The target is the probable nicotinate-nucleotide adenylyltransferase from Thermotogae.

Target sequence: MSSNTDCRYGIFGGTFDPVHNGHLIVATTALEALGLDKLYVVPAYVQPLKAGRSVAEFRIRLEWLQRSFCGNERIEVSAVESQFDSYSYTLLTVEHYSRLHDSKPFLLIGADSLKSFDRWYRYRQLLNSANLAVYPRNGIDISCELQRLGISSGFSVLSEVPVVEISSSVIRKRCSAGLSLNGFVPCVISDEVYQHYKK

Starting nanobody, numbered sequentially along the chain: QVQLVESGGGLVQAGGSLRLSCAASRSTSSIGQMGWYRQAPGKQRELVADIFSNGRTDYADSVKGRFTIARDNAKNTAYLQMNSLKPEDTAVYYCNAHPASDGGPGLWGQGTQVTVSS

Modelled complex:
Amino acid sequence: MSSNTDCRYGIFGGTFDPVHNGHLIVATTALEALGLDKLYVVPAYVQPLKAGRSVAEFRIRLEWLQRSFCGNERIEVSAVESQFDSYSYTLLTVEHYSRLHDSKPFLLIGADSLKSFDRWYRYRQLLNSANLAVYPRNGIDISCELQRLGISSGFSVLSEVPVVEISSSVIRKRCSAGLSLNGFVPCVISDEVYQHYKK
Amino acid sequence: QVQLVESGGGLVQAGGSLRLSCAASRSTSSIGQMGWYRQAPGKQRELVADIFSNGRTDYADSVKGRFTIARDNAKNTAYLQMNSLKPEDTAVYYCNAHPASDGGPGLWGQGTQVTVSS
């Protein structure tokens, strides 16, 4: 029997600009709550620019992830979206791993992402291609958002995952204000993160 | 505001050819995917062809070998060359485009009628 056809695995996508301890907590607790054999942490290769701000380079974000998730054999940081070159669509990442494992992934998303989920590339096809796994975020009514999207099945609500109030924008603001990152990002990347965003 | 400007539809006899074009205007975002769907009366809208900014293409089985999609990234314009047209290709053809990431909404054109007479 091939273990690839029976693998329970997840995909945790995001910009990770930068990665922070909230991401680590979510990844660890979701892996446990879903009983996953493997979790792929997948930084986006291409992200929309916000006015007046650029996202840290993919190689830097990837390296920070690799150092932050070191030591957990069930968590793999994946550069797969760089293979698409000039676009980053979650559906294509899901399809890539579905072919590799010959099974559907759990797609791990924060509750805040539900607000814009219907803007995702072919989001209805994505819903048929993955088991949606939603972790809580403060101020988001998951049931309400799922109803708005017309999603009645094929999802899990991960109530066991702690609500973590850390965001990458908070990290970037702390850096520009000269404030400590202790407790916010893994120590192994803290100095580099601070130097990157301090200005 | 981003809009899709479509052109190229019309009436053609079976065995003939048409070329559709679709340009994204006033875009502030990179366009990762452009393509066409079609919808015949009483049927669901179906994918015809996609082209991505890296040149990758994907075609519905029913049009492979007859239709070719191409793209000019600098102009954010896609072209669909439709050869050896059959009456079953008769439909409204909708241009579709998506930003290079999941961060913004997909765009749809208003549609162009293609009619293939026998």

All structures and binding outcomes here are computer predictions, and none has been measured.

The first round changes the binder's glycine 32 to asparagine. This CDR1 glycine only grazes the target's Tyr87 and Tyr89. Swapped into the starting design, the edit impairs predicted binding. Asn32 packs against Tyr87 and hydrogen-bonds to Tyr89, but the binder's Gln33, Tyr37 and Ser53 lose hydrogen bonds. Making room for a side chain may disturb the surrounding fit.

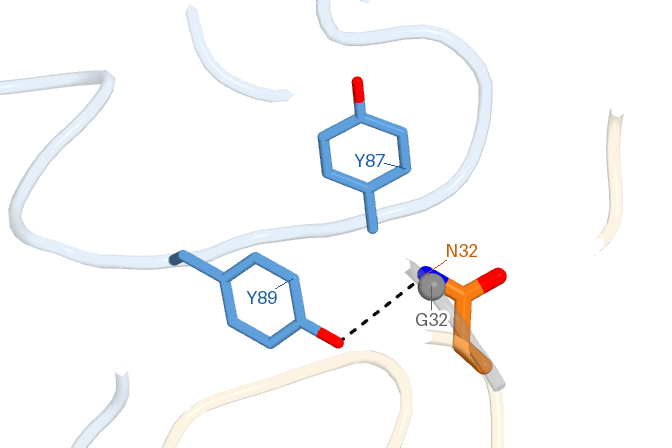
Glycine 32 to asparagine near target Tyr87 and Tyr89, with the old residue gray, the new one orange and the target blue. These views use one predicted model apiece and draw its polar contacts as dashes; the text goes by what most predictions agree on, which may be fewer bonds.

Round two takes aspartate 102 to asparagine in CDR3. The aspartate hydrogen-bonds to the target's Thr90 side chain and the backbone of Thr90 and Tyr121, and rests against Trp120. The edit appears detrimental to predicted binding. Asn102 loses both backbone bonds, probably because a carboxylate accepts hydrogen bonds through two oxygens and an amide has just one.

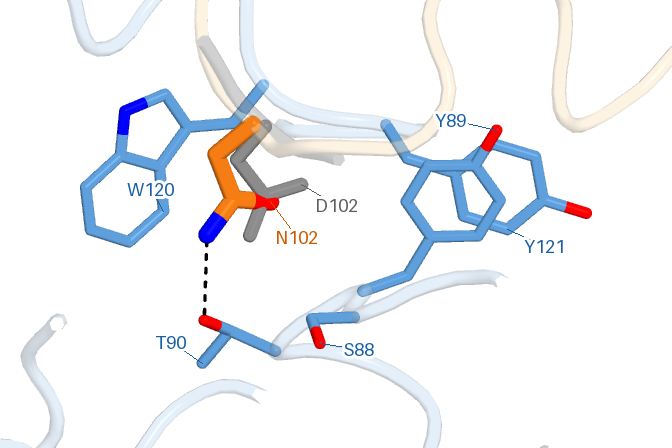
Aspartate 102 to asparagine beside target Thr90, Trp120 and Tyr121.

Next come serine 101 to valine and aspartate 102 to valine together. The serine lies against the target's Pro48, while the aspartate makes the bonds just described. What follows for predicted binding is severe impairment, with no reliable placement of the binder. Valine cannot replace the aspartate's hydrogen bonds, a plausible cause, though the pair leaves individual blame open.

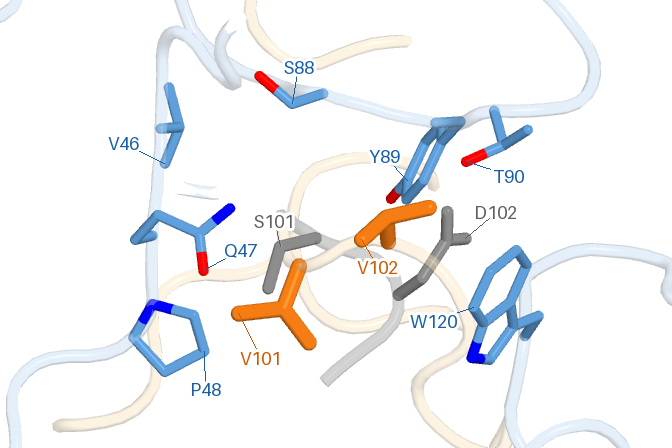
Serine 101 to valine and aspartate 102 to valine, overlaid on the earlier pose near target Pro48, Thr90 and Trp120.

Round four changes glycine 103 to asparagine, at a CDR3 position without consistent target contact. The modelled complex forms about as readily. Asn103 merely brushes the target's Lys50, presumably too little to matter, and the starting design stays.

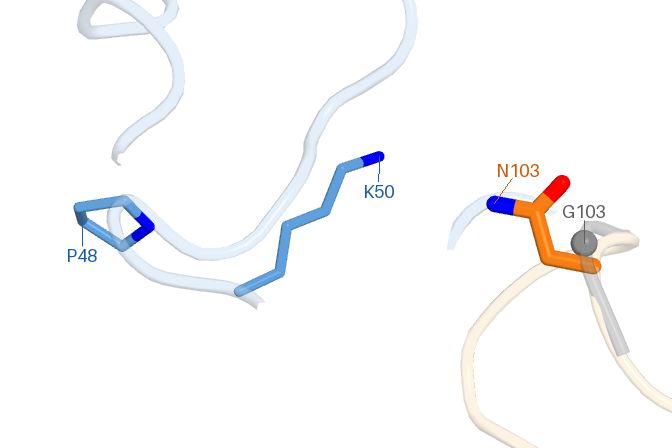
Glycine 103 to asparagine near target Pro48 and Lys50.

Round five tries alanine 100 to glycine. This CDR3 alanine touches the target's Tyr87 and shares a backbone hydrogen bond with Ser88. The change weakens predicted binding. The backbone bond survives, but the Tyr87 packing goes, as does the bond from the binder's His98 to the target's Tyr121. Losing the methyl group likely costs both contact and loop stiffness.

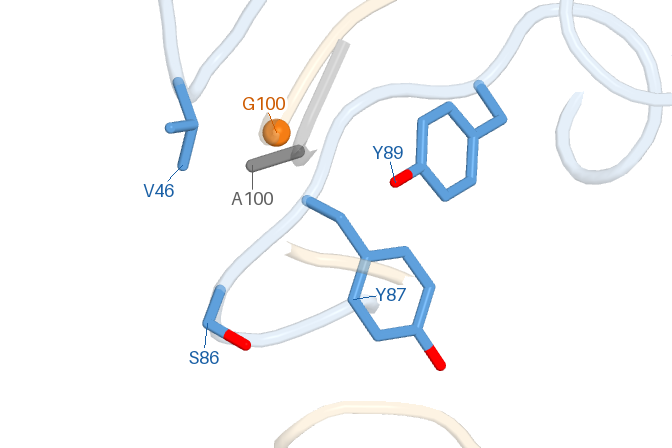
Alanine 100 to glycine near target Ser86, Tyr87 and Tyr89.

Round six is histidine 98 to arginine, also in CDR3. The histidine packs against the target's Tyr89 and Tyr121, bonds to the backbone of Arg119 and Tyr121, and reaches Tyr89 with its own backbone. The edit appears highly detrimental to predicted binding, leaving the binder's position uncertain. A long, flexible side chain probably cannot reproduce the compact ring's combination of packing and hydrogen bonding.

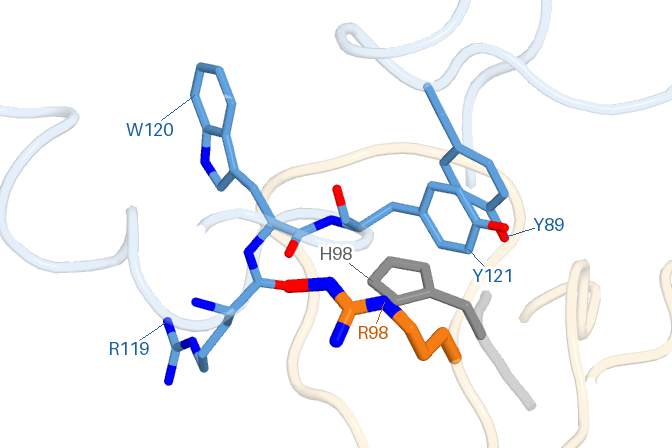
Histidine 98 to arginine among target Tyr89, Arg119, Trp120 and Tyr121.

Round seven pairs alanine 100 to proline with serine 101 to threonine. The old residues contact the target's Tyr87 and Ser88, and its Pro48, respectively. Predicted binding is enhanced, and both edits carry forward. The earlier contacts remain, both new residues reach the target's Val46, and Thr101 also meets Gln47. Extra packing and a stiffer loop could explain the gain, but neither edit can be credited alone.

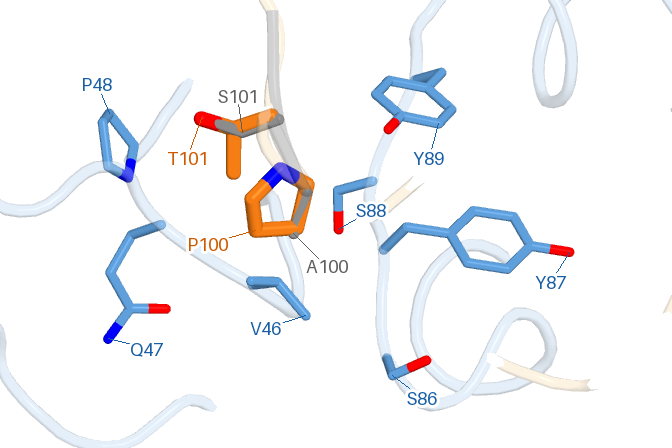
Alanine 100 to proline and serine 101 to threonine beside target Val46, Gln47, Pro48 and Tyr87.

Round eight changes histidine 98 to valine, at the residue still nestled against the target's Tyr89 and Tyr121. The complex is predicted to form far less readily, and no dependable pose emerges. Valine offers neither a ring nor side-chain hydrogen bonds, again suggesting that histidine's shape and polarity matter.

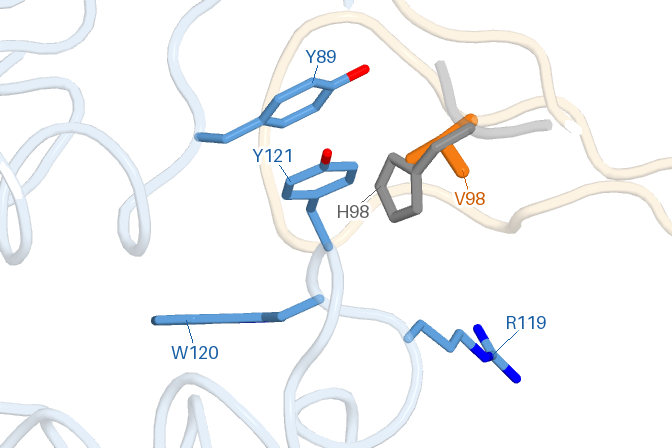
Histidine 98 to valine among target Tyr89, Arg119, Trp120 and Tyr121.

Round nine takes proline 99 to glycine, where the CDR3 backbone hydrogen-bonds to the target's Tyr89. Introduced into the best design so far, it impairs predicted binding. That bond persists, but the neighboring Pro100 loses the target's Tyr87. Pro99 probably serves to hold the loop in shape.

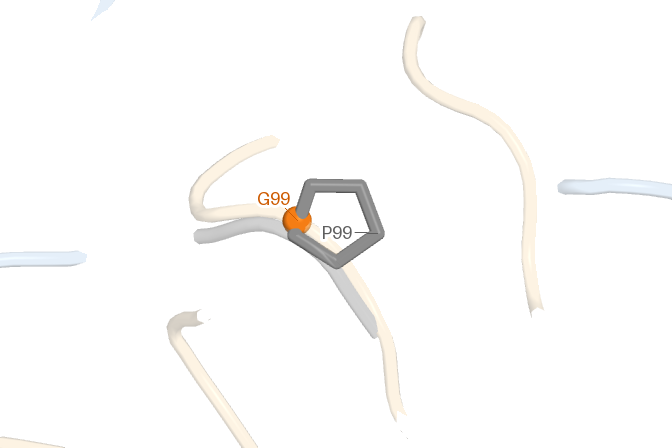
Proline 99 to glycine, with no target residue near enough to draw.

Round ten is glutamine 33 to valine in CDR1. The glutamine packs against the target's Tyr89 and Tyr121, and its backbone bonds to Tyr89. The edit appears beneficial to predicted binding and is kept. Val33 makes the same contacts, while the binder's Asn54 and Gly103 gain hydrogen bonds to the target's Phe84 and Arg119, respectively. The glutamine's amide had no bonding partner on the target, so a compact nonpolar group may suit these rings better.

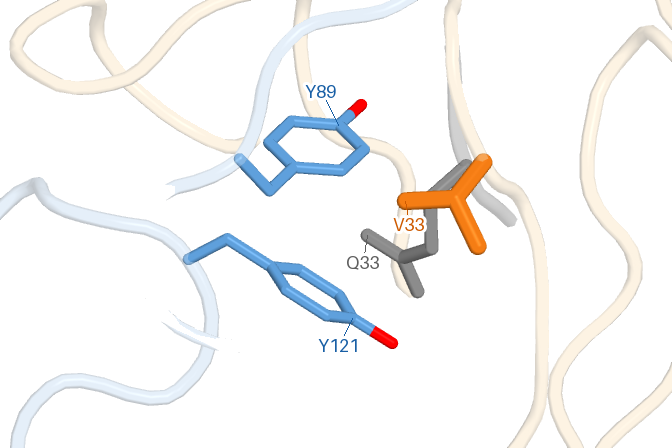
Glutamine 33 to valine against target Tyr89 and Tyr121.

Round eleven combines phenylalanine 52 to glutamine with proline 100 to valine. The CDR2 phenylalanine sits against the target's Tyr87, Tyr89, Leu92 and Tyr121, while the proline contacts Val46, Tyr87 and Ser88. The predicted result is a large loss of binding, without a trustworthy pose. Losing the aromatic packing, loosening CDR3 or both could be responsible.

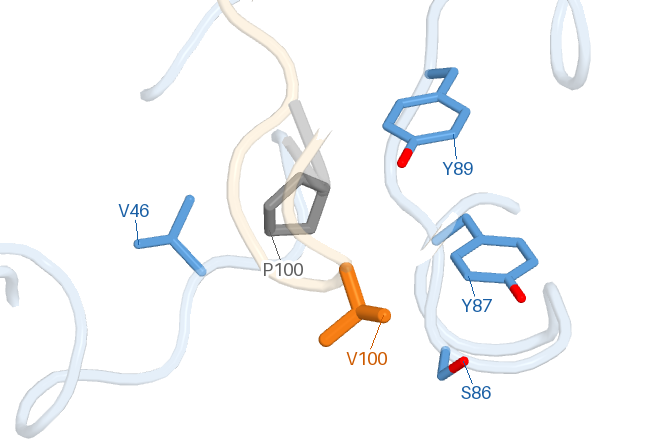
Proline 100 to valine near target Val46, Ser86, Tyr87 and Tyr89.

Round twelve revisits histidine 98 to arginine, now with Val33, Pro100 and Thr101 in the binder and the histidine's contacts unchanged. The modelled complex forms much less readily. Arg98 keeps the bond to the target's Arg119 and some Tyr121 packing, but loses Tyr89 and the Tyr121 backbone bond. Arginine apparently does only part of the histidine's job.

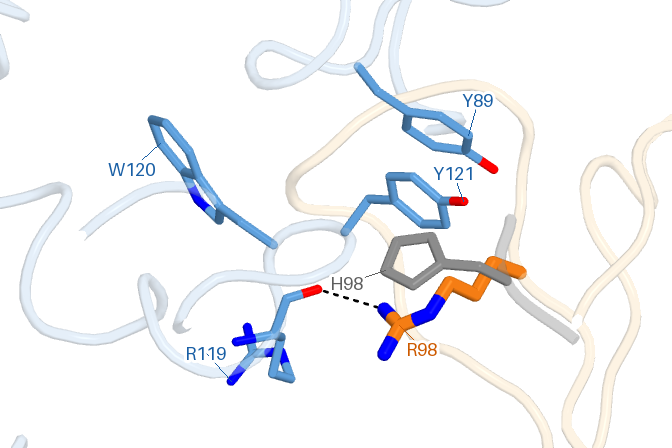
Histidine 98 to arginine beside target Tyr89, Arg119 and Tyr121.

Round thirteen tries glycine 32 to isoleucine, where contact with the target's Tyr87 and Tyr89 is still slight. The swap reduces predicted binding. Ile32 packs against Tyr87, but the binder's Phe52, Ser53 and Asn54 lose the target's Leu92, Ser86 and Phe84, respectively. As with asparagine, added bulk seems to unsettle CDR2.

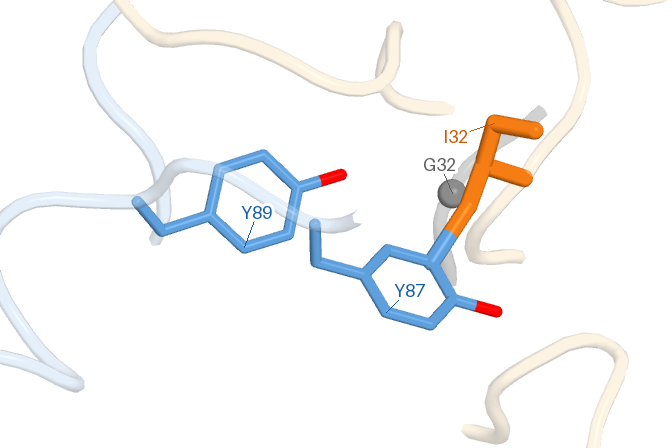
Glycine 32 to isoleucine near target Tyr87 and Tyr89.

Round fourteen joins phenylalanine 52 to leucine with serine 53 to threonine. The phenylalanine touches the target's tyrosine cluster and Leu92, and the serine hydrogen-bonds to Ser86. The pair appears detrimental to predicted binding. Leu52 loses Tyr89 and Leu92, and Thr53 bonds to Tyr87 instead of Ser86. Leucine may fill the space less well, although the two effects cannot be separated.

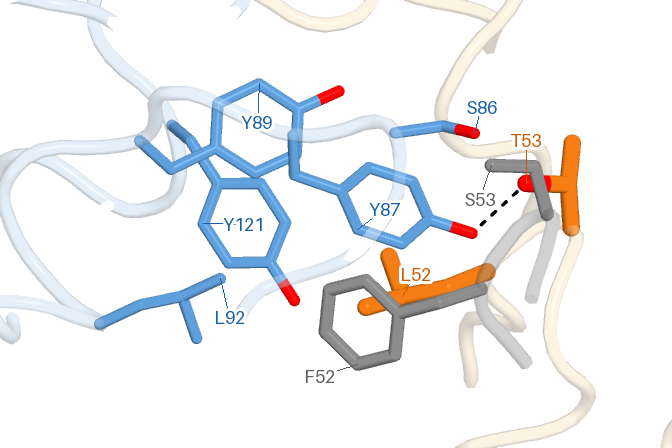
Phenylalanine 52 to leucine and serine 53 to threonine near target Ser86, Tyr87, Tyr89, Leu92 and Tyr121.

Round fifteen changes asparagine 54 to leucine in CDR2. The asparagine hydrogen-bonds to the target's Phe84 backbone and to Tyr87, which it also lies against. What follows is a large enhancement of predicted binding, and the edit is kept. Leu54 packs against the target's Tyr45, Asp85, Ser86 and Tyr87, while the binder's Arg56 takes over the Phe84 bond and adds a backbone bond to Asp85. Broader packing seems to outweigh the losses, including a salt bridge from the binder's Asp50 to the target's Arg122.

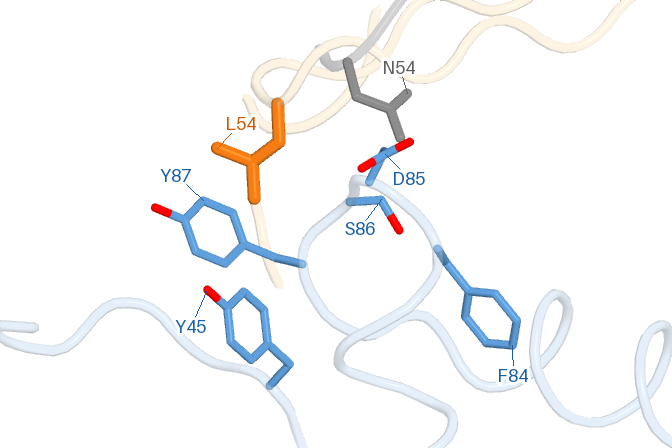
Asparagine 54 to leucine beside target Tyr45, Phe84, Asp85, Ser86 and Tyr87.

The best design overall carries Val33, Leu54, Pro100 and Thr101, and is predicted to bind far better than the start, with a confidently modelled interface.

Final sequence: QVQLVESGGGLVQAGGSLRLSCAASRSTSSIGVMGWYRQAPGKQRELVADIFSLGRTDYADSVKGRFTIARDNAKNTAYLQMNSLKPEDTAVYYCNAHPPTDGGPGLWGQGTQVTVSS

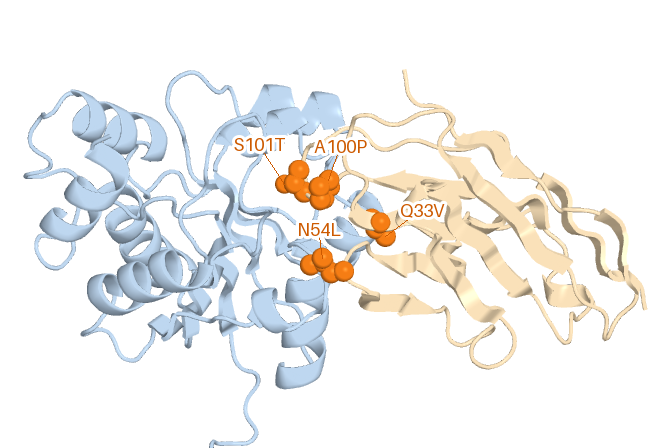
The final complex, with the target pale blue, the binder pale orange and the changed side chains as orange spheres.

For this target, the predictions favor nonpolar packing around its exposed tyrosines: the binder's Val33 and Phe52 against Tyr89 and Tyr121, and Leu54 against Tyr45 and Tyr87. Phenylalanine looks preferable at 52, though it was only replaced alongside other edits. In CDR3, they favor the ring of His98 and the carboxylate of Asp102, which bond to the target's backbone at Arg119, Tyr121 and Thr90. Between those anchors they favor a stiff stretch of Pro99, Pro100 and Thr101, the latter two supported only as a pair. They argue against added bulk at 32, glycine at 99 or 100, and replacing either anchor.